The target was a bacterial DNA topoisomerase type IA zinc finger domain-containing protein: MTETCDKCGGPMKVKRGRFGKFLACANYPQCKSVKPLTTGVACPEPGCTGQLTSRRTKRGKAFYSCSRYPDCKYAIWNKPVKQKCDGCGAPFLVEKYTKAKGAHLACPKCKWEPPKAGEAKP

The starting binder was a nanobody (VHH) of 118 residues: QVQLQESGGGLVQPGGSLRLSCAASGSISGIIIMGWYRQVPGKERELVATIFSTGATEFADSARGRFTISRGNAKNTVYLQMNNLKPEDTAVYYCWSLELGYEPDETWGQGTQVTVSS

Co-folded model of the target and the binder:
Amino acid sequence: MTETCDKCGGPMKVKRGRFGKFLACANYPQCKSVKPLTTGVACPEPGCTGQLTSRRTKRGKAFYSCSRYPDCKYAIWNKPVKQKCDGCGAPFLVEKYTKAKGAHLACPKCKWEPPKAGEAKP
Amino acid sequence: QVQLQESGGGLVQPGGSLRLSCAASGSISGIIIMGWYRQVPGKERELVATIFSTGATEFADSARGRFTISRGNAKNTVYLQMNNLKPEDTAVYYCWSLELGYEPDETWGQGTQVTVSS
Repeated sequence: MTETCDKCGGPMKVKRGRFGKFLACANYPQCKSVKPLTTGVACPEPGCTGQLTSRRTKRGKAFYSCSRYPDCKYAIWNKPVKQKCDGCGAPFLVEKYTKAKGAHLACPKCKWEPPKAGEAKP
Repeated sequence: QVQLQESGGGLVQPGGSLRLSCAASGSISGIIIMGWYRQVPGKERELVATIFSTGATEFADSARGRFTISRGNAKNTVYLQMNNLKPEDTAVYYCWSLELGYEPDETWGQGTQVTVSS
């Protein structure tokens, strides 16, 4: 992780908490800044500069929410993947699972799905 | 400290409709998702519908097309409109919320019984 603390400028460290991994300032306790662990995928809300972060509910269900919470409350259930949608140009796809298709990617906006691995573009 | 109060459950014939309400109170400003789960005896709770603070909605396959979820003007009340009800929709319906702060926190209502009886 190369994340830098936005409060003191020091390095951030990955730590494990009750609800999954997060970033905490290495200068603790002098700096108590924390951040959610990011996915590298930009938040799709217009004008938002945040990134989607991986979180879990108390029961262990994964979800993904904007790092700029509470200023931005964007969230989704499916894991974002940093791959542009060829159907509508959306900046990311999401992982889905269905019994018929198994694990696959789909656009959260227009529902476009890329060809499966090993098809036209191996 | 979010508290959730459900209402609107009851007995209805197949093909009928019910509207469930969930009022949230307490420290509700951090809620990012509200929604409904249901539980049939002997099975795990299953997600029925969610509404995100952005207004986006998601539905389980069993509910899609028949149920709608909406939010009141003050954003502290959520409604589940259930149409064309079937016997398999019989369950206890729980309001659920996810608050995001330093750590994610879930809150559950006490549940309201929906019975669809032929």

The site on the target combined strands and loops. The strands carried Phe63, Ala75 and Trp77 along with Arg55 and Thr57, while the loops supplied the aromatic Phe19, Tyr69 and Tyr74 and the charged Glu45, Lys58, Arg59 and Lys73.

All structures and binding changes described here were computed, and none was measured. A script chose the edits and applied them to the template, meaning the best design so far. Residues are numbered sequentially along each chain, without an antibody numbering scheme.

## Design 1: G30A+G101V

G30A+G101V gave a predicted impairment of binding. Both edits replaced flexible glycines, in the binder's CDR1 and CDR3 loops respectively. Neither the starting nanobody nor this variant could be placed reliably on the target, so no contacts explained the loss. The edits were dropped.

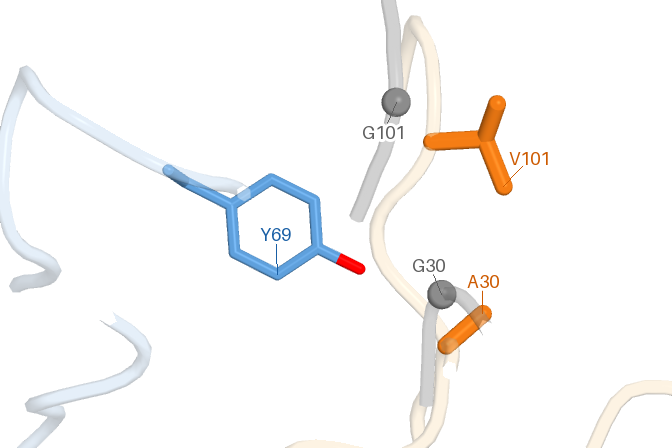
G30A+G101V near target Tyr69, with old side chains in gray, new ones in orange and the target in blue. In every panel, a dashed line is a polar contact in that particular model; a bond that most other predictions lack is treated as absent in the text.

## Design 2: T50I

In the T50I variant, predicted recognition of the target was poorer. Isoleucine kept the branched shape of this CDR2 threonine but gave up its hydroxyl, and with it any side-chain hydrogen bond. The binding geometry remained uncertain, leaving the cause open, and Thr50 stayed.

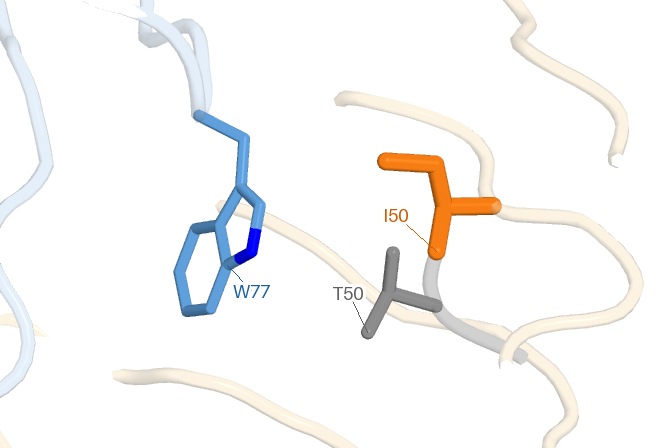
T50I beside target Trp77.

## Design 3: G30D

Put simply, G30D made the binder stick less tightly in the prediction. Aspartate brought a negative charge to CDR1 and restricted its backbone, but without a dependable complex neither effect could be tied to the result. The starting sequence remained the template.

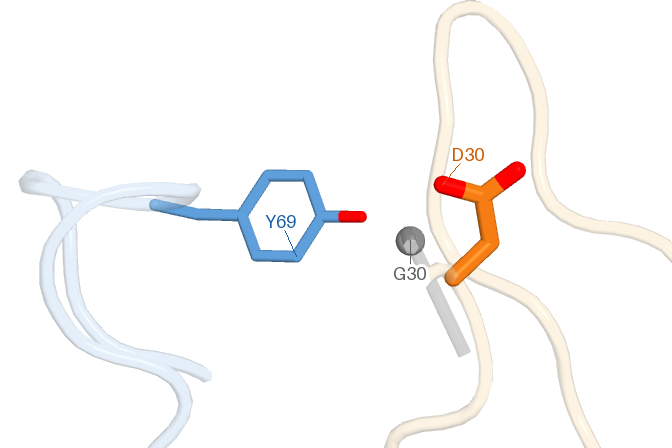
G30D near target Tyr69.

## Design 4: L98F

The binder was changed by L98F, and what followed was weaker computed binding. This CDR3 position stayed hydrophobic but took on a larger, flatter side chain. Again the structure was too uncertain to show why that mattered, and the edit was discarded.

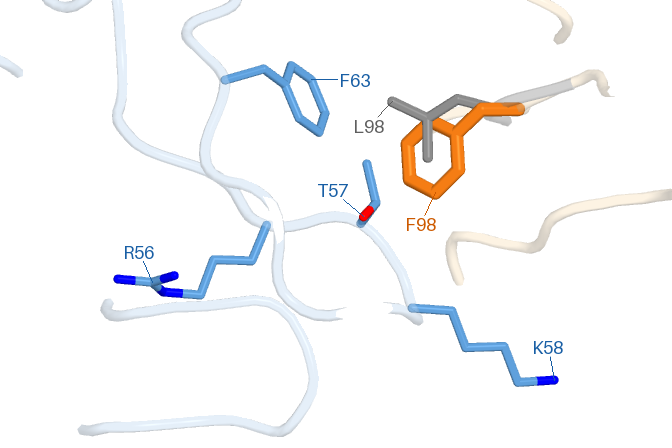
L98F with target Arg56, Thr57, Lys58 and Phe63.

## Design 5: S53Y

The binder with S53Y was predicted to outbind the template. For the first time the nanobody took up a well-defined position, with its new CDR2 tyrosine lying against target Lys73. Lysine has a long hydrocarbon stem below its charge, and an aromatic ring probably covered that stem better than a small serine could. Made alone, the edit could be credited with the gain, and this design became the template.

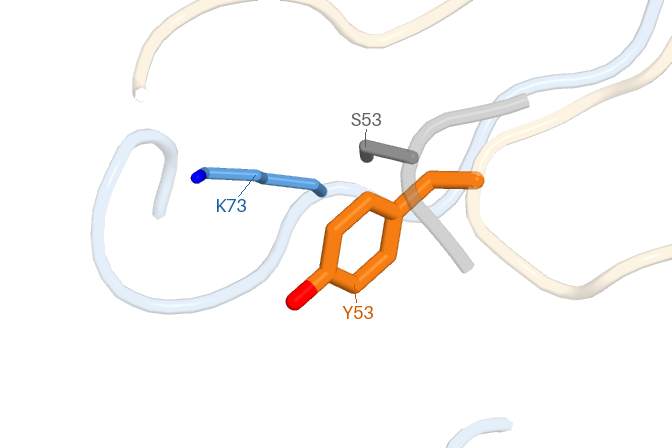
S53Y beside target Lys73.

## Design 6: S29N+I33T

S29N+I33T gave a large predicted impairment. In the template's CDR1, the backbone of Ser29 hydrogen-bonded to target Lys73, and Ile33 rested on target Ala75 and Trp77. After the edits, no reliable placement remained. A smaller, more polar threonine plausibly suited that hydrophobic patch less well, although S29N may have contributed. Neither edit was kept.

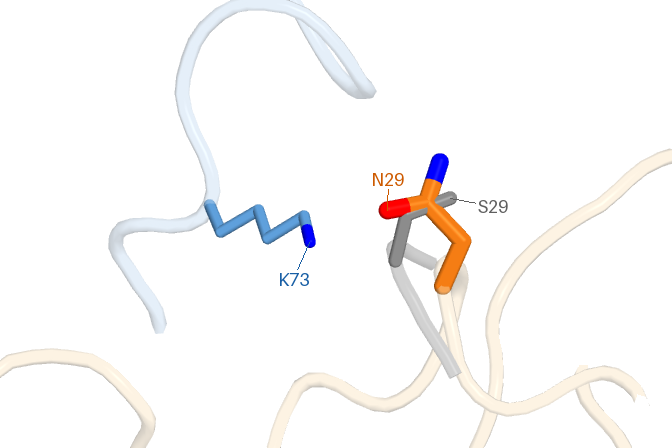
S29N beside target Lys73.

## Design 7: I32L+E99V

In the I32L+E99V variant, modelled recognition of the target was better. Ile32 in CDR1 had touched target Phe63, Tyr69 and Lys73. Leucine, which branches farther from the backbone, kept the latter two and reached Ala75 in place of Phe63.

In CDR3, position 99 only grazed target Tyr69 as either glutamate or valine, and elsewhere binder Trp108 lost its contact with target Arg59. A better fit at 32 or the removal of charge at 99 could have helped. Both edits entered the template.

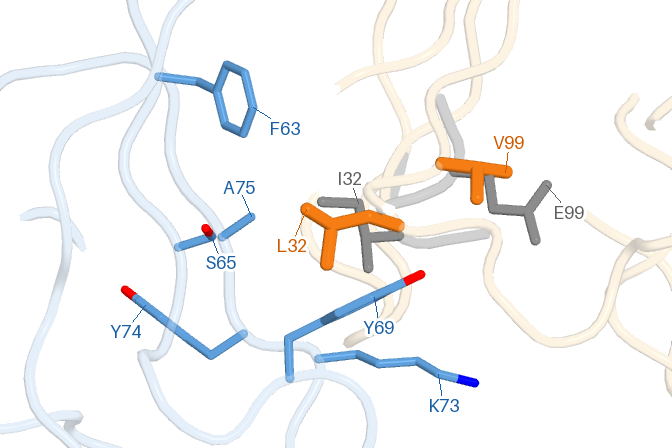
I32L+E99V with target Phe63, Tyr69, Lys73 and Ala75.

## Design 8: G30H+M34R+T54Y+E58D

G30H+M34R+T54Y+E58D was predicted to make the binder stick more tightly. In CDR2, Thr54 had touched only target Tyr74, whereas tyrosine also reached Glu45 and Lys73 and hydrogen-bonded to the Lys73 backbone. Binder Asp58 settled against target Trp77, which the longer glutamate had merely brushed.

In CDR1, His30 preserved a backbone hydrogen bond to target Tyr69 and added contact with target Pro70, while position 34 made no lasting contact before or after. Binder Ile33, Leu47 and Trp108 also gained contacts with target Phe63, Lys61 and Arg59, respectively. Broader packing probably explained the gain, though no single edit could claim it. All four were carried forward.

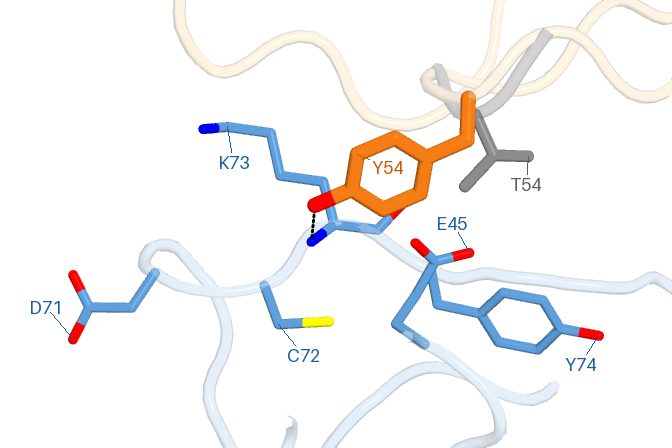
T54Y with target Glu45, Lys73 and Tyr74.

## Design 9: I33P

The binder was changed by I33P, and a severe loss of predicted binding followed. Ile33 had bridged target Phe63 and Trp77, but proline reached only Trp77. Its CDR1 neighbors suffered too: His30 let go of target Tyr69 and Pro70, and Leu32 of Tyr69.

Proline constrains the backbone and lacks an amide hydrogen, so it may have distorted the loop. New contacts, including a salt bridge from binder Glu103 to target Lys58, did not compensate. The template kept Ile33.

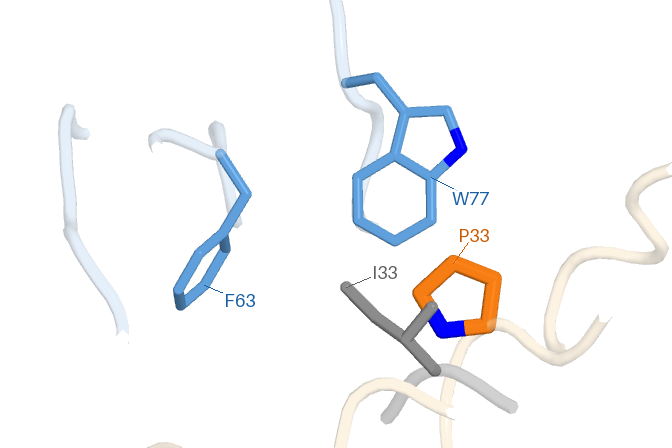
I33P with target Phe63 and Trp77.

## Design 10: Y54V+A56N+L100F

The binder with Y54V+A56N+L100F outbound the template in the prediction. In CDR3, Phe100 retained leucine's packing against target Arg55, Phe63 and Tyr69 and its backbone hydrogen bond to Tyr69, while extending to target Phe19. A phenyl ring plausibly suited this cluster of aromatics and arginine. In CDR2, Asn56 hydrogen-bonded to the backbone of target Ala75, where alanine had made no stable contact. Binder Val54 held on to target Glu45 and Tyr74 but gave up Lys73.

The whole nanobody also shifted. Its Leu32 regained target Phe63 and its Tyr37 hydrogen-bonded to target Arg59, while its His30 lost contact and its Arg64 approached the similarly charged target Lys96. The gain therefore belonged to the combination, which became the template.

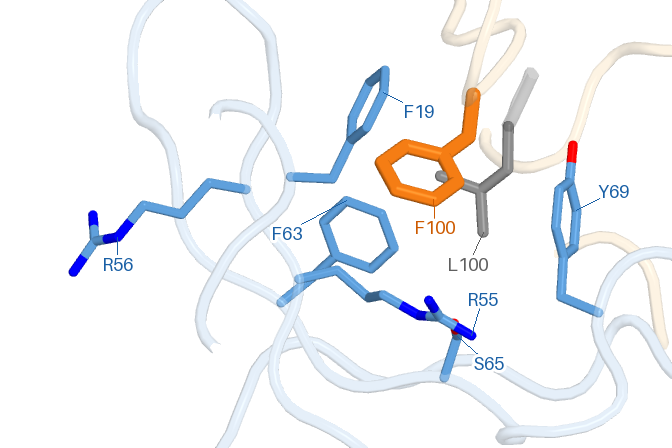
L100F among target Phe19, Arg55, Phe63 and Tyr69.

## Design 11: T50V+N56D+D105T

T50V+N56D+D105T brought a large computed impairment. Binder Thr50 had both pressed against and hydrogen-bonded to target Trp77, but valine, similar in shape and lacking the hydroxyl, hardly met it. Binder Asp56 traded the bond to target Ala75 for a salt bridge with target Lys109. In CDR3, Thr105 still touched target Lys58 but no longer bonded to its backbone. The lost hydrogen bonds apparently mattered more than the new charge pairing, and the template was unchanged.

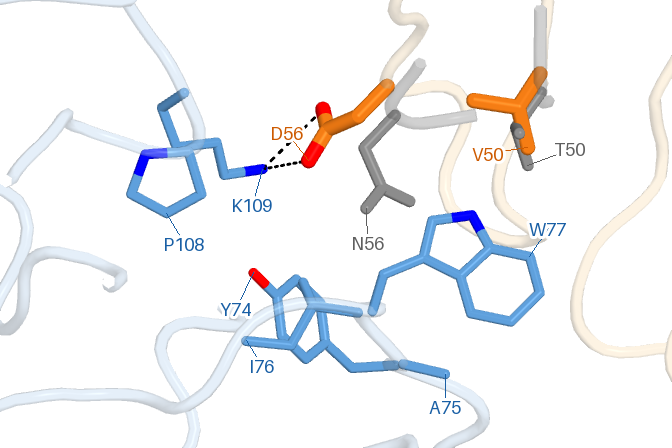
T50V+N56D with target Ala75, Trp77 and Lys109.

## Design 12: L98A+G101N

In the L98A+G101N variant, predicted recognition was far poorer. Binder Leu98 had lain against target Thr57 and Phe63, and alanine held neither. Position 101 merely exchanged a glancing contact with target Phe19 for one with Tyr69. Lost packing at 98 was a likely cause, though it was not isolated. Together with the earlier L98F, this suggested that leucine was about the size the position needed. Both edits were dropped.

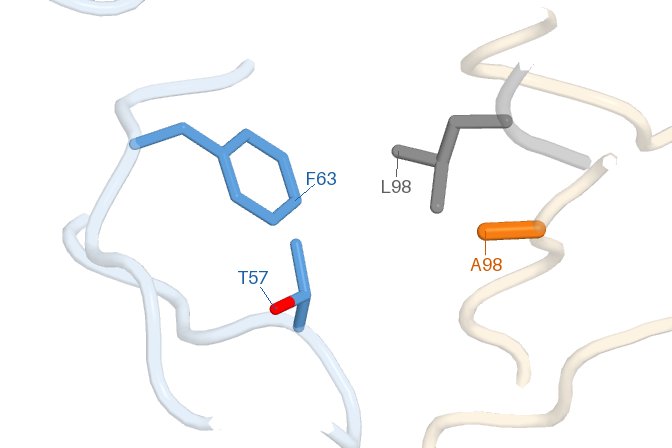
L98A with target Thr57 and Phe63.

## Design 13: D58R+F100Y+G101F

Put simply, D58R+F100Y+G101F left a binder expected to stick far less tightly. The template's Asp58 had met target Trp77, its Phe100 had occupied the aromatic cluster, and its Gly101 had skimmed target Phe19. With all three enlarged, the complex was no longer well defined. Crowding was possible, but there were no trustworthy contacts to confirm it. The design was set aside.

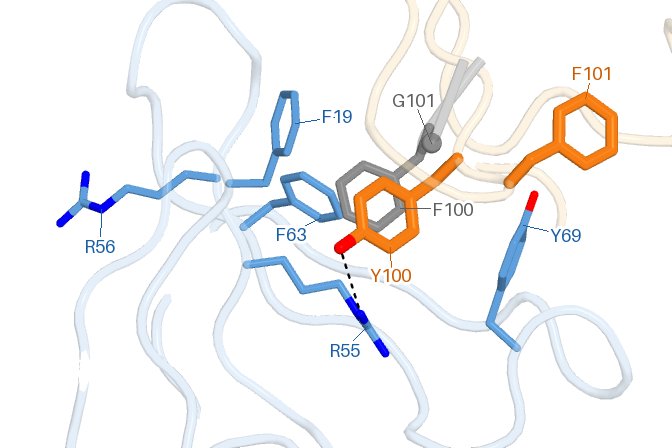
F100Y+G101F with target Phe19, Arg55, Phe63 and Tyr69.

## Design 14: L32F+Y53F+N56K+F100Y

The binder was changed by L32F+Y53F+N56K+F100Y, and modelled binding fell sharply. Its Phe32 kept leucine's contacts and added target Ser65, and its Phe53 still lay on target Lys73. Binder Lys56, however, lost the bond to target Ala75 and found no steady partner. Binder Tyr100 hydrogen-bonded to target Arg55 and Ser65 but lost Phe19 and the backbone bond to Tyr69.

Hydrogen bonds from binder Ser29 and Tyr37 also disappeared. The new interactions seemed a poor exchange for the old, and none of the edits was retained.

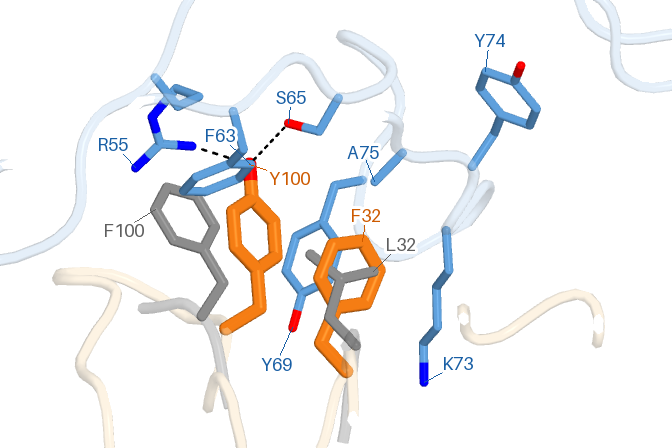
L32F+F100Y with target Arg55, Phe63, Ser65, Tyr69 and Lys73.

## Design 15: D58E+F100L

The binder with D58E+F100L was predicted to underperform the template. Both edits restored starting residues. Binder Glu58 still contacted target Trp77, while Leu100 kept phenylalanine's other partners but fell short of target Phe19. Binder Glu103 and Asp105 also lost interactions with target Lys58. The result was consistent with a benefit from the ring at 100, without isolating it, and the template stood.

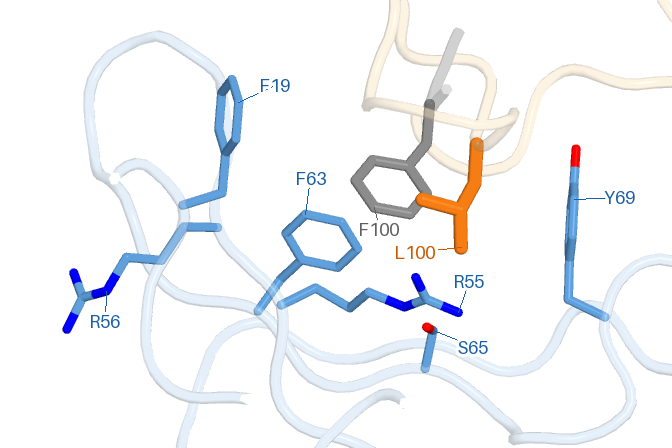
F100L with target Phe19, Arg55, Phe63 and Tyr69.

## Design 16: T50S+N56P

T50S+N56P gave a large predicted impairment. The template's Thr50 and Asn56 had hydrogen-bonded to target Trp77 and Ala75, but the variant found no convincing position on the target. Serine kept the hydroxyl and lost a methyl group, while proline removed the side-chain amide and stiffened the backbone. Either could have unsettled CDR2, and both were discarded.

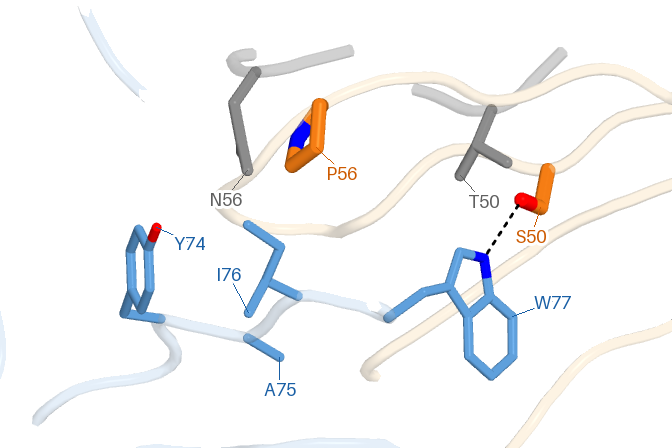
T50S+N56P with target Tyr74, Ala75, Ile76 and Trp77.

## The best design and its lessons

Design 10 was the best overall, with far better predicted binding than the start and a confidently modelled interface. It carried G30H+I32L+M34R+S53Y+T54V+A56N+E58D+E99V+L100F.

Its sequence was: QVQLQESGGGLVQPGGSLRLSCAASGSISHILIRGWYRQVPGKERELVATIFYVGNTDFADSARGRFTISRGNAKNTVYLQMNNLKPEDTAVYYCWSLVFGYEPDETWGQGTQVTVSS

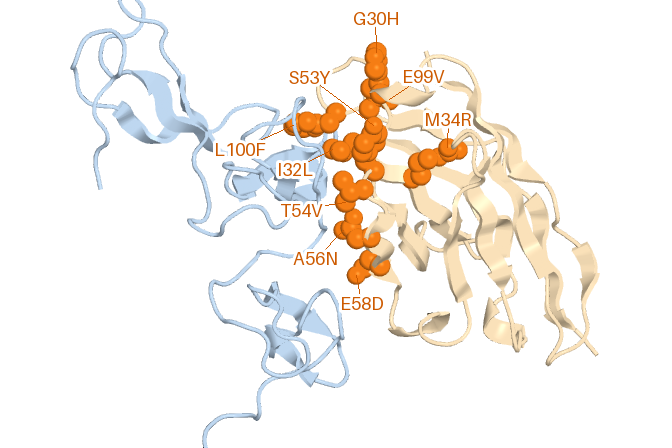
The final complex, with the target in pale blue, the binder in pale orange and side chains that differ from the start as orange spheres.

The predictions favored a hydrophobic center fitted to the target's aromatic residues. Binder Leu32, Ile33 and Leu98 supplied medium-sized aliphatic side chains around target Phe63, and binder Phe100 spanned target Phe19, Arg55, Phe63 and Tyr69. Tyrosine at binder position 53, against target Lys73, was the one improvement demonstrated alone.

Around that center they favored compact hydrogen-bonding side chains: binder Thr50 for target Trp77, and binder Asn56 for the backbone of target Ala75, with binder Phe52 covering both target residues. Acidic binder residues at 103, 105 and 106 complemented target Lys58 and Arg59.

The predictions disfavored proline at binder position 33, isoleucine at 50 and phenylalanine at 98. With less certainty, because the edits came in groups, they also argued against threonine at 33, shrinking Leu98, other replacements of Thr50 or Asn56, and tyrosine at 100. Extra salt bridges did not rescue designs that gave up close packing and established hydrogen bonds.